The surface covered by this antibody Fv combines a loop of small, mostly polar residues with nearby tyrosines and charged side chains. It belongs to an SH3b domain-containing protein from Moraxella, possibly represented here by a single domain.

Target sequence: MQLPANAIGPAGRINSGYACTNSGGNLILRAGPGQQFAKLSGIKYGTTLPVIGSATGRDGMLWYKVRHGKRIGWVRYDYVCGL

Starting Fv: VH: QVQLQESGPGLVKPSETLSLTCTVSGGSISSGIAFWGWIRQPPGKGLEWIGSINYLRDTFYNPSLKSRVTISVDTSKNQFSLKMNSMTAADTAVYYCARAGSDDDDDDGDGDSPLFDYWGQGTLVTVSS VL: QSALTQPPSVSGAPGQRVAISCTGSSANIGAGDSVHWYQQLPRTAPKLLIYGNSKRPSGVPDRFSGSQSGTSASLVITGLQPEDEADYFCQSREPGEKAQVFGTGTKVTVL

Structure prediction before any mutation:
């Protein structure tokens, strides 16, 4: 596995999920794995998000590194569905 | 203003299936990515979220109830529904339907808790022989 | 766990201040999940009272205020009035199954 096991499929395939906020509002793409990092953009509910990495944040929560358009950033794991 | 109204039987026999429908008026289920939820309250007790669905049919359930609950949406009728199998006396409660959304300015989905801003009046469902 | 624990009851005389705690965990409130509060008058549906930890919907008097710190949230009622006698519930979420969790509920009694 070329990427972290809990976010990336076997044989190095990039798993894609989609943004699935609990409220239906925009998902925040952050510059790092935590709410303390700057907001880069908002991601509409249902937007496909290729997951290219993961890390545990200061909050103890798993964060996914994702691609959104031309940006790369971080979203909390529990706001990505379909993985 | 969005209004919600529960409908369905008020009496269910043990082991049978509860079926409730929520009719939405003053707004459209398909007009945005709001969630439409079921919440119950046993007499004299607290609120328990059962599950929520949006018009894309993304559906989320209370893990303690998930094995026996199905929530569905019919956008052409502007309705969403609850089915709960294997009813027991412990399931006697007032059942509410409600709309869940985010505030207009909240882009912070990594702290996102839905807020239930519109509620139906509730319908009492009694489970009795 | 219960994700959100509240005292079963609090009481105060008219004009007094009461506070209702909502205790969660590092996984929800402590991770920055917003807390919402609902007022339920006797024999009525719940009504949104406070959202996003501290915001008041139009029509909610400013004697109702909310705050969040650490793994807990608080609802404060100042200038307590007889019509504030109701049940109060906090709400947030649990990670994983996208579960929405209401607090255990607090009955406010006006003496």
């Amino acid at each position: 596995m070329q990427l972290p096991a809990n976010a990336i499929g076997p044989a190095g395939r990039i798993n894609s999920g989609y943004a699935c906020t609990n409220s239906g509002g925009n998902l925040i793409l952050r510059a790092g794995p935590g709410q303390q990092f700057a907001k880069l953009s908002g991601i509409k509910y249902g937007t496909t998000l290729p997951v290219i990495g993961s890390a545990t944040g200061r909050d103890g929560m798993l964060w996914y590194k994702v691609r959104h358009g031309k940006r790369i950033g971080w979203v909390r794991y529990d706001y990505v569905c379909g993985l | 203003q969005v209004q919600l109204q529960e409908s369905g039987p008020g009496l269910v026999k043990p082991s049978e299936t509860l079926s409730l429908t929520c009719t939405v008026s003053g707004g459209s289920i398909s007009s945005g990515i709001a969630f439409w939820g079921w919440i119950r309250q046993p007499p004299g007790k607290g609120l328990e979220w059962i599950g929520s669905i949006n018009y894309l049919r993304d559906t989320f359930y209370n893990p303690s109830l998930k094995s026996r609950v199905t929530i569905s949406v019919d956008t052409s009728k502007n309705q969403f529904s609850l089915k709960m199998n294997s009813m027991t006396a412990a399931d006697t409660a007032v059942y509410y339907c409600a709309r869940a959304g985010s505030d207009d300015d909240d882009d912070d989905g990594d702290g996102d808790s839905p807020l239930f801003d519109y509620w139906g009046q509730g319908t009492l469902v009694t489970v009795s022989s | 766990q219960s994700a959100l624990t509240q005292p079963p009851s609090v009481s105060g005389a008219p004009g007094q201040r009461v506070a209702i705690s909502c205790t969660g965990s590092s996984a929800n409130i402590g991770a920055g999940d917003s807390v919402h509060w609902y007022q339920q008058l006797p024999r009525t549906a719940p009504k949104l009272l406070i959202y996003g930890n501290s915001k008041r919907p139009s029509g909610v008097p400013d004697r109702f205020s909310g705050s969040q710190s650490g793994t807990s949230a608080s609802l404060v009622i100042t200038g307590l009035q007889p019509e504030d006698e109701a049940d109060y519930f906090c709400q947030s979420r649990e990670p994983g199954e996208k579960a929405q969790v209401f607090g255990t509920g607090t009955k406010v009694t006006v003496l």

All structures and binding effects described here are computed, and none is measured. Numbering runs sequentially along each chain. Antibody residues are marked heavy or light, and unmarked residues are the target's. Each trial mutates the baseline, the best design so far.

Problem: What do heavy G101Q and P114S, both in CDR-H3, do to the starting design?

Solution: Predicted binding is reduced. Heavy Pro114 originally rests against Asn22 and Ser23, while heavy Gly101 grazes Ser23. The mutant cannot be placed reliably, so its contacts are unknown.

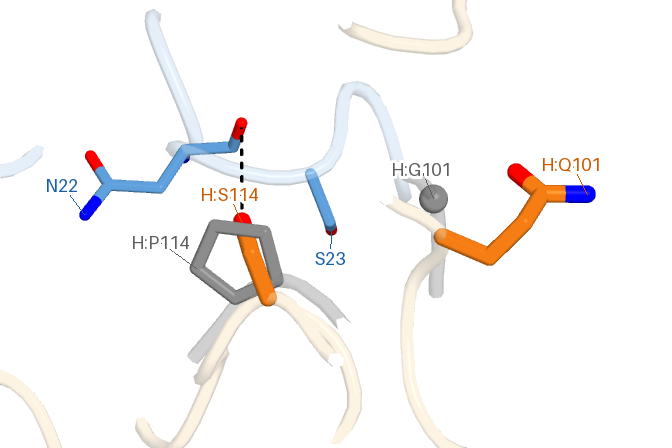
Heavy P114S and G101Q near Asn22 and Ser23, with old side chains gray, new ones orange and target residues blue. The close-ups each come from a single predicted structure, whose polar contacts are dashed; some don't hold up in repeat predictions, and the text doesn't count them.

Problem: How does heavy F35Y in CDR-H1 fare alongside heavy G101A?

Solution: Predicted binding is greatly reduced. In the baseline, heavy Phe35 lies against Asn22, Ser23 and Tyr45. Both mutations add bulk near Ser23, but without a dependable model of the mutant, crowding is only a guess.

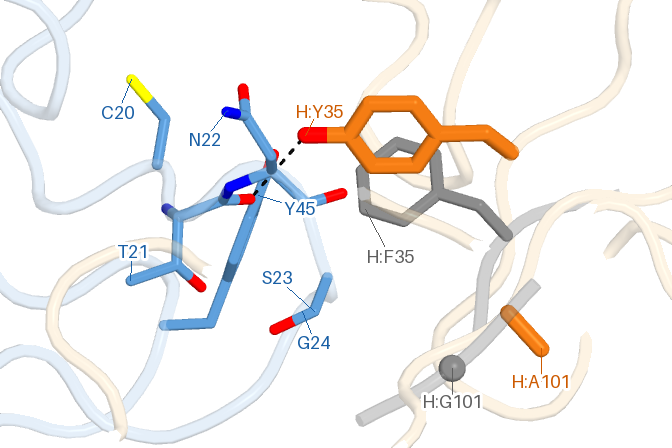
Heavy F35Y and G101A beside the Cys20 to Gly24 loop and Tyr45.

Problem: What follows from heavy S102A and D110Q in CDR-H3?

Solution: Predicted binding is essentially unchanged, so the baseline stays. Heavy Gln110 gives up the aspartate's salt bridge to Arg30 and contacts with Gln35 and Tyr79, and light Asp33 loses its bridge to Arg76. New contacts may compensate: the glutamine hydrogen-bonds to the Ile28 backbone, and heavy Ala102 settles against Ser23.

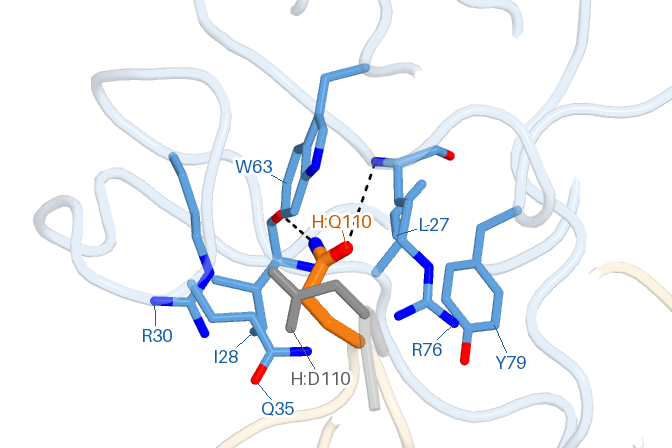
Heavy D110Q among Ile28, Arg30, Gln35 and Tyr79.

Problem: Heavy D112G accompanies light P95V in CDR-L3. What happens?

Solution: Predicted binding is improved, and both mutations join the baseline. Light Val95 keeps the proline's contact with Met61 and adds Tyr77, plausibly a better nonpolar fit. Heavy residue 112 only skims the target either way, though glycine may let its loop adjust. Heavy Gly111, light Ala31 and light Asp33 gain hydrogen bonds to Ser23, Arg76 and Tyr79, respectively. Neither mutation can be credited alone.

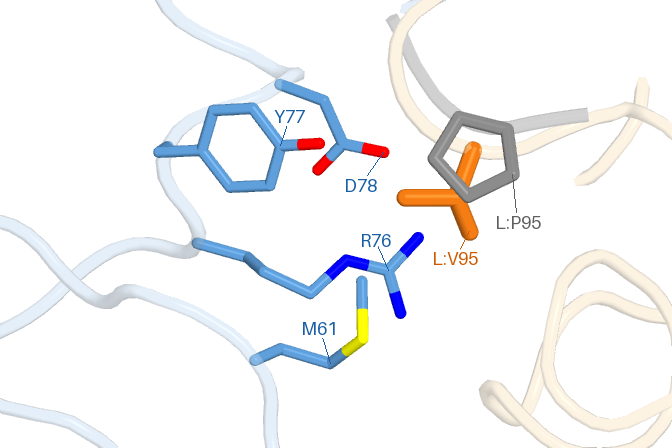
Light P95V with Met61, Arg76, Tyr77 and Asp78.

Problem: What is the effect of heavy I33L in CDR-H1 with heavy D106S in CDR-H3?

Solution: They leave predicted binding about unchanged and are not kept. Leucine covers Gly24 and Tyr45 as the similarly sized isoleucine does, and heavy residue 106 has no lasting contact in either form.

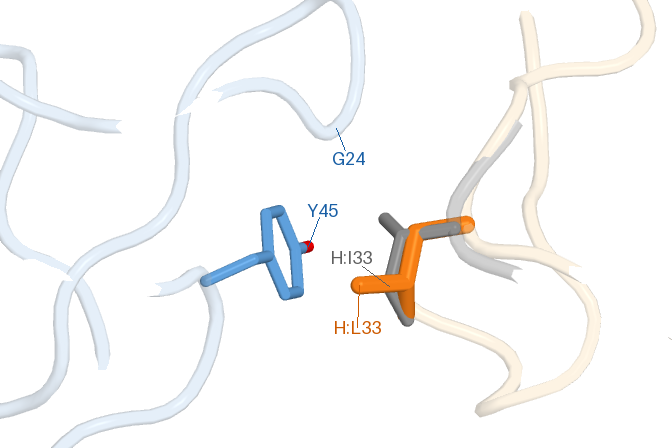
Heavy I33L beside Gly24 and Tyr45.

Problem: How do light D33E in CDR-L1 and light R93S in CDR-L3 compare with the baseline?

Solution: With predicted binding improved, this pair is carried forward. Light Glu33 retains the Arg76 salt bridge and Tyr79 hydrogen bond, and also reaches Asn22. Light Ser93 still bonds to Asn22 but loses the arginine's packing and its Asp78 salt bridge. Removing a positive charge close to Arg76 may outweigh those losses, although the longer glutamate could also contribute.

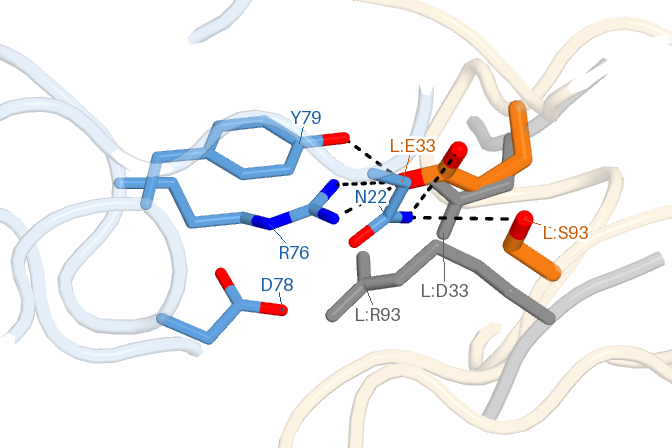
Light R93S and D33E with Asn22, Arg76, Asp78 and Tyr79.

Problem: Heavy D103Y and D108S remove two negative charges from CDR-H3. What results?

Solution: Predicted binding is improved, giving a new baseline. The contacts do not explain why: neither new residue steadily touches the target, and both the heavy Asp108 salt bridge to Lys39 and the light Glu33 bond to Asn22 disappear.

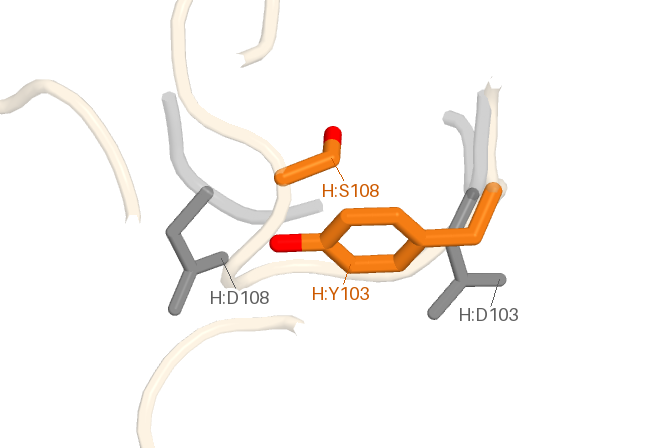
Heavy D108S and D103Y, with the old binder overlaid on the new pose and no target residue near enough to draw.

Problem: What comes of shortening two CDR-H3 side chains through heavy S102G and L115A?

Solution: The pair reduces predicted binding. Heavy Gly102 only brushes Ser23, where serine fits snugly, and heavy Pro114 also loses its hold there. Heavy residue 115 has no stable target contact before or after. Other contacts form, so the cost may lie in altered loop shape.

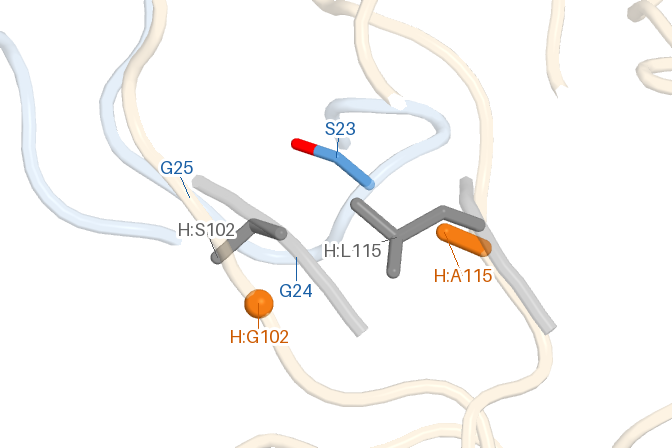
Heavy S102G and L115A with Ser23, Gly24 and Gly25.

Problem: What if light E33G and V95G are made together?

Solution: Predicted binding is reduced. Light Gly33 loses the links to Arg76 and Tyr79, while light Gly95 no longer covers Met61, Arg76 and Tyr77. Either loss could account for the result.

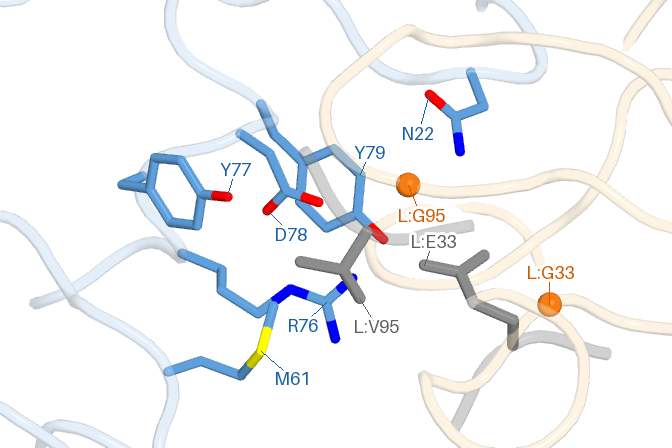
Light V95G and E33G near Met61, Arg76, Tyr77 and Tyr79.

Problem: How does the design respond to heavy P114Y and light V95I?

Solution: Predicted binding is sharply reduced. Heavy Tyr114 keeps Asn22 but loses Ser23, and light Ile95 keeps Met61 but loses Arg76 and Tyr77. Both larger residues touch less, suggesting a poorer match in shape.

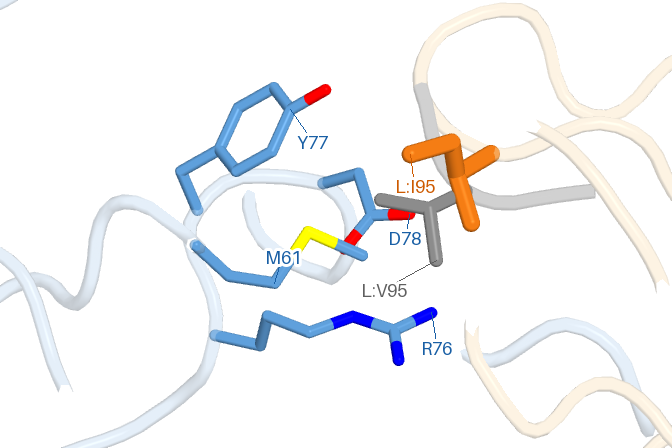
Light V95I with Met61, Arg76, Tyr77 and Asp78.

Problem: What do heavy I33G and D110G produce?

Solution: They greatly reduce predicted binding. Heavy Gly33 no longer reaches Gly24 or Tyr45. Heavy Gly110 loses the Arg30 salt bridge, a backbone bond to Ile28 and close contact with Ile28, Gln35 and Tyr79. Two separate anchors probably weaken at once.

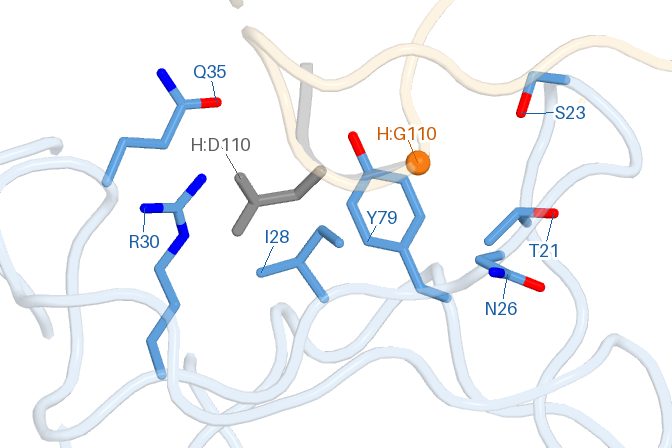
Heavy D110G among Ile28, Arg30, Gln35 and Tyr79.

Problem: How does heavy D58A in CDR-H2 fare with heavy S113N in CDR-H3?

Solution: Predicted binding is much reduced. Heavy Asp58 accepts hydrogen bonds from Tyr18 and Tyr45, which alanine's methyl group cannot do, and heavy Phe60 also leaves Cys81. Heavy residue 113 grazes Ser23 either way, making the aspartate's loss the likelier cause.

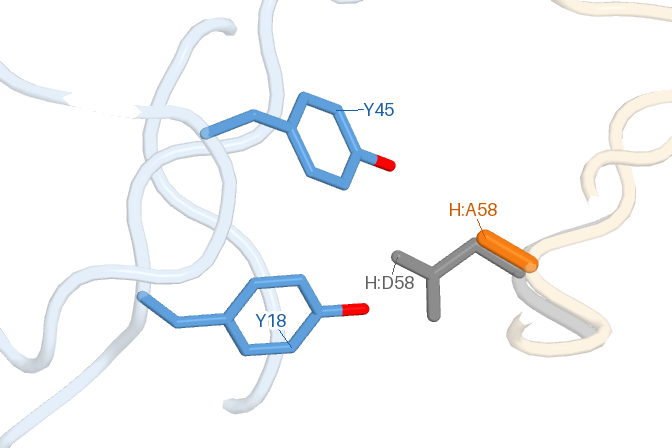
Heavy D58A beside Tyr18 and Tyr45.

Problem: What about heavy D58I with heavy D106P?

Solution: The result is a large reduction in predicted binding, with no trustworthy placement of the Fv. Isoleucine cannot reproduce the bonds to Tyr18 and Tyr45. Heavy Asp106 only brushes Lys39, but proline might also distort CDR-H3.

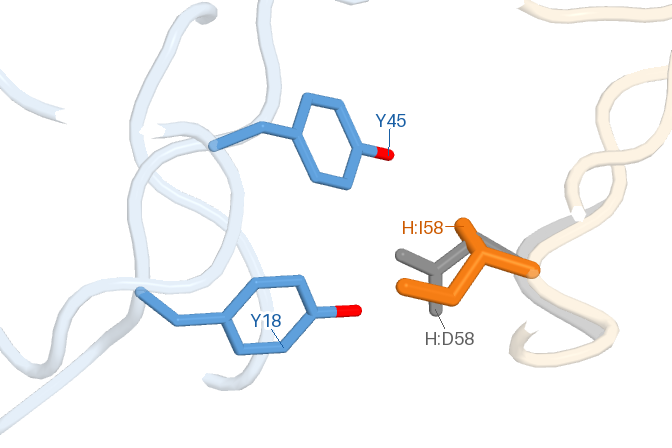
Heavy D58I beside Tyr18 and Tyr45.

Problem: Heavy G111Q and light G96K add side chains to both CDR3 loops. What is the outcome?

Solution: Predicted binding is roughly unchanged, and the baseline stands. Heavy Gln111 trades backbone bonds to Ser23 for contacts with Thr21, Leu27, Ile28 and Tyr79. Light residue 96 loses its backbone bond to Asp78, and Arg30 switches from heavy Asp110 to heavy Asp107. Gains and losses seem to cancel.

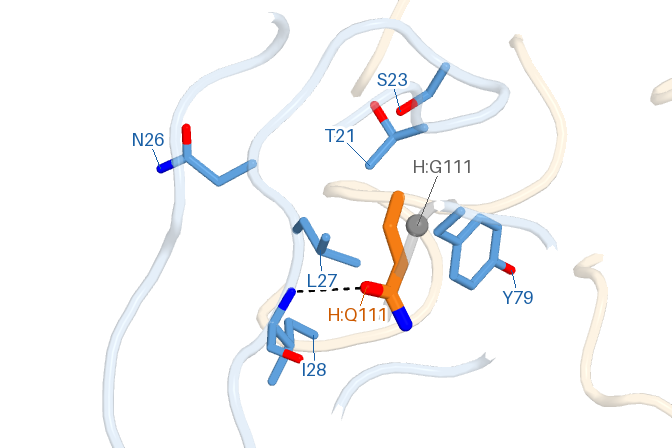
Heavy G111Q among Thr21, Ser23, Leu27, Ile28 and Tyr79.

Problem: What happens when heavy F35Y is paired with light E33Q?

Solution: Predicted binding is reduced. Heavy Tyr35 gains hydrogen bonds to Tyr45 and the Thr21 backbone but loses the packing against Tyr45. Light Gln33 keeps Tyr79 while exchanging the Arg76 salt bridge for a hydrogen bond. Lost packing, lost charge pairing or both may be responsible.

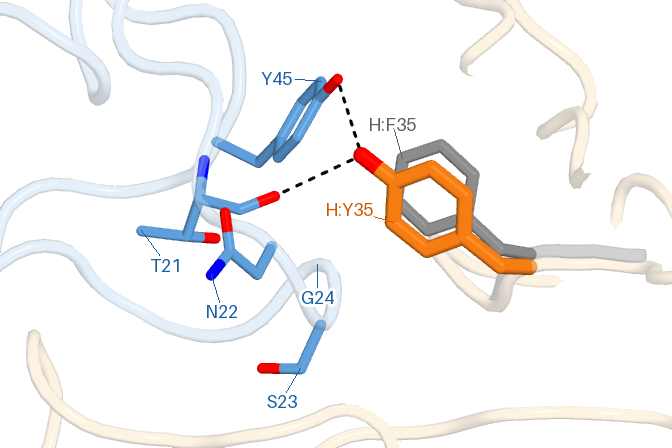
Heavy F35Y near Thr21, Asn22, Ser23 and Tyr45.

Problem: How do heavy D58L and G111M affect the design?

Solution: Predicted binding is strongly reduced, and the Fv shifts on the target. Heavy Leu58 merely skims Tyr18 and Tyr45, without the aspartate's hydrogen bonds. Heavy Met111 lies against Trp63 and Arg76, losing the glycine's backbone bonds to Asn22 and Ser23.

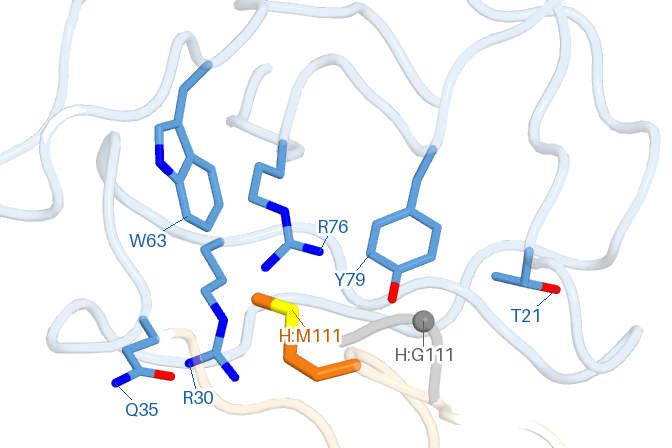
Heavy G111M with Trp63, Arg76 and Tyr79.

The best design is the baseline from trial 7, with predicted binding greatly improved over the start. It carries heavy D103Y, D108S and D112G, and light D33E, R93S and P95V.

Final Fv: VH: QVQLQESGPGLVKPSETLSLTCTVSGGSISSGIAFWGWIRQPPGKGLEWIGSINYLRDTFYNPSLKSRVTISVDTSKNQFSLKMNSMTAADTAVYYCARAGSYDDDDSGDGGSPLFDYWGQGTLVTVSS VL: QSALTQPPSVSGAPGQRVAISCTGSSANIGAGESVHWYQQLPRTAPKLLIYGNSKRPSGVPDRFSGSQSGTSASLVITGLQPEDEADYFCQSSEVGEKAQVFGTGTKVTVL

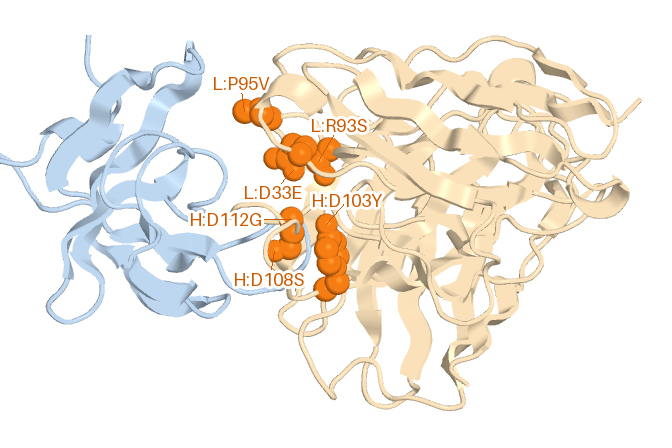
The final complex, with the target pale blue, the binder pale orange and side chains that differ from the start as orange spheres.

Because the mutations come in pairs, preferences at single positions are inferences. The predictions favor heavy Asp58 as a hydrogen-bond acceptor for Tyr18 and Tyr45, supported by heavy Phe35 and an aliphatic side chain at heavy 33. Along Asn22 and Ser23, they favor compact heavy Ser102 and Pro114, with backbone bonds from heavy Gly111. Heavy Asp110 pairs with Arg30, though glutamine appears tolerated at heavy 110 or 111. Around Arg76, they favor acidic light Glu33, small neutral light Ser93, and light Val95 against Met61 and Tyr77.

The predictions disfavor nonpolar residues at heavy 58 and glycine in place of contacting side chains. They also count against the pairs that enlarge heavy Gly101, replace heavy Pro114 or put tyrosine at heavy 35.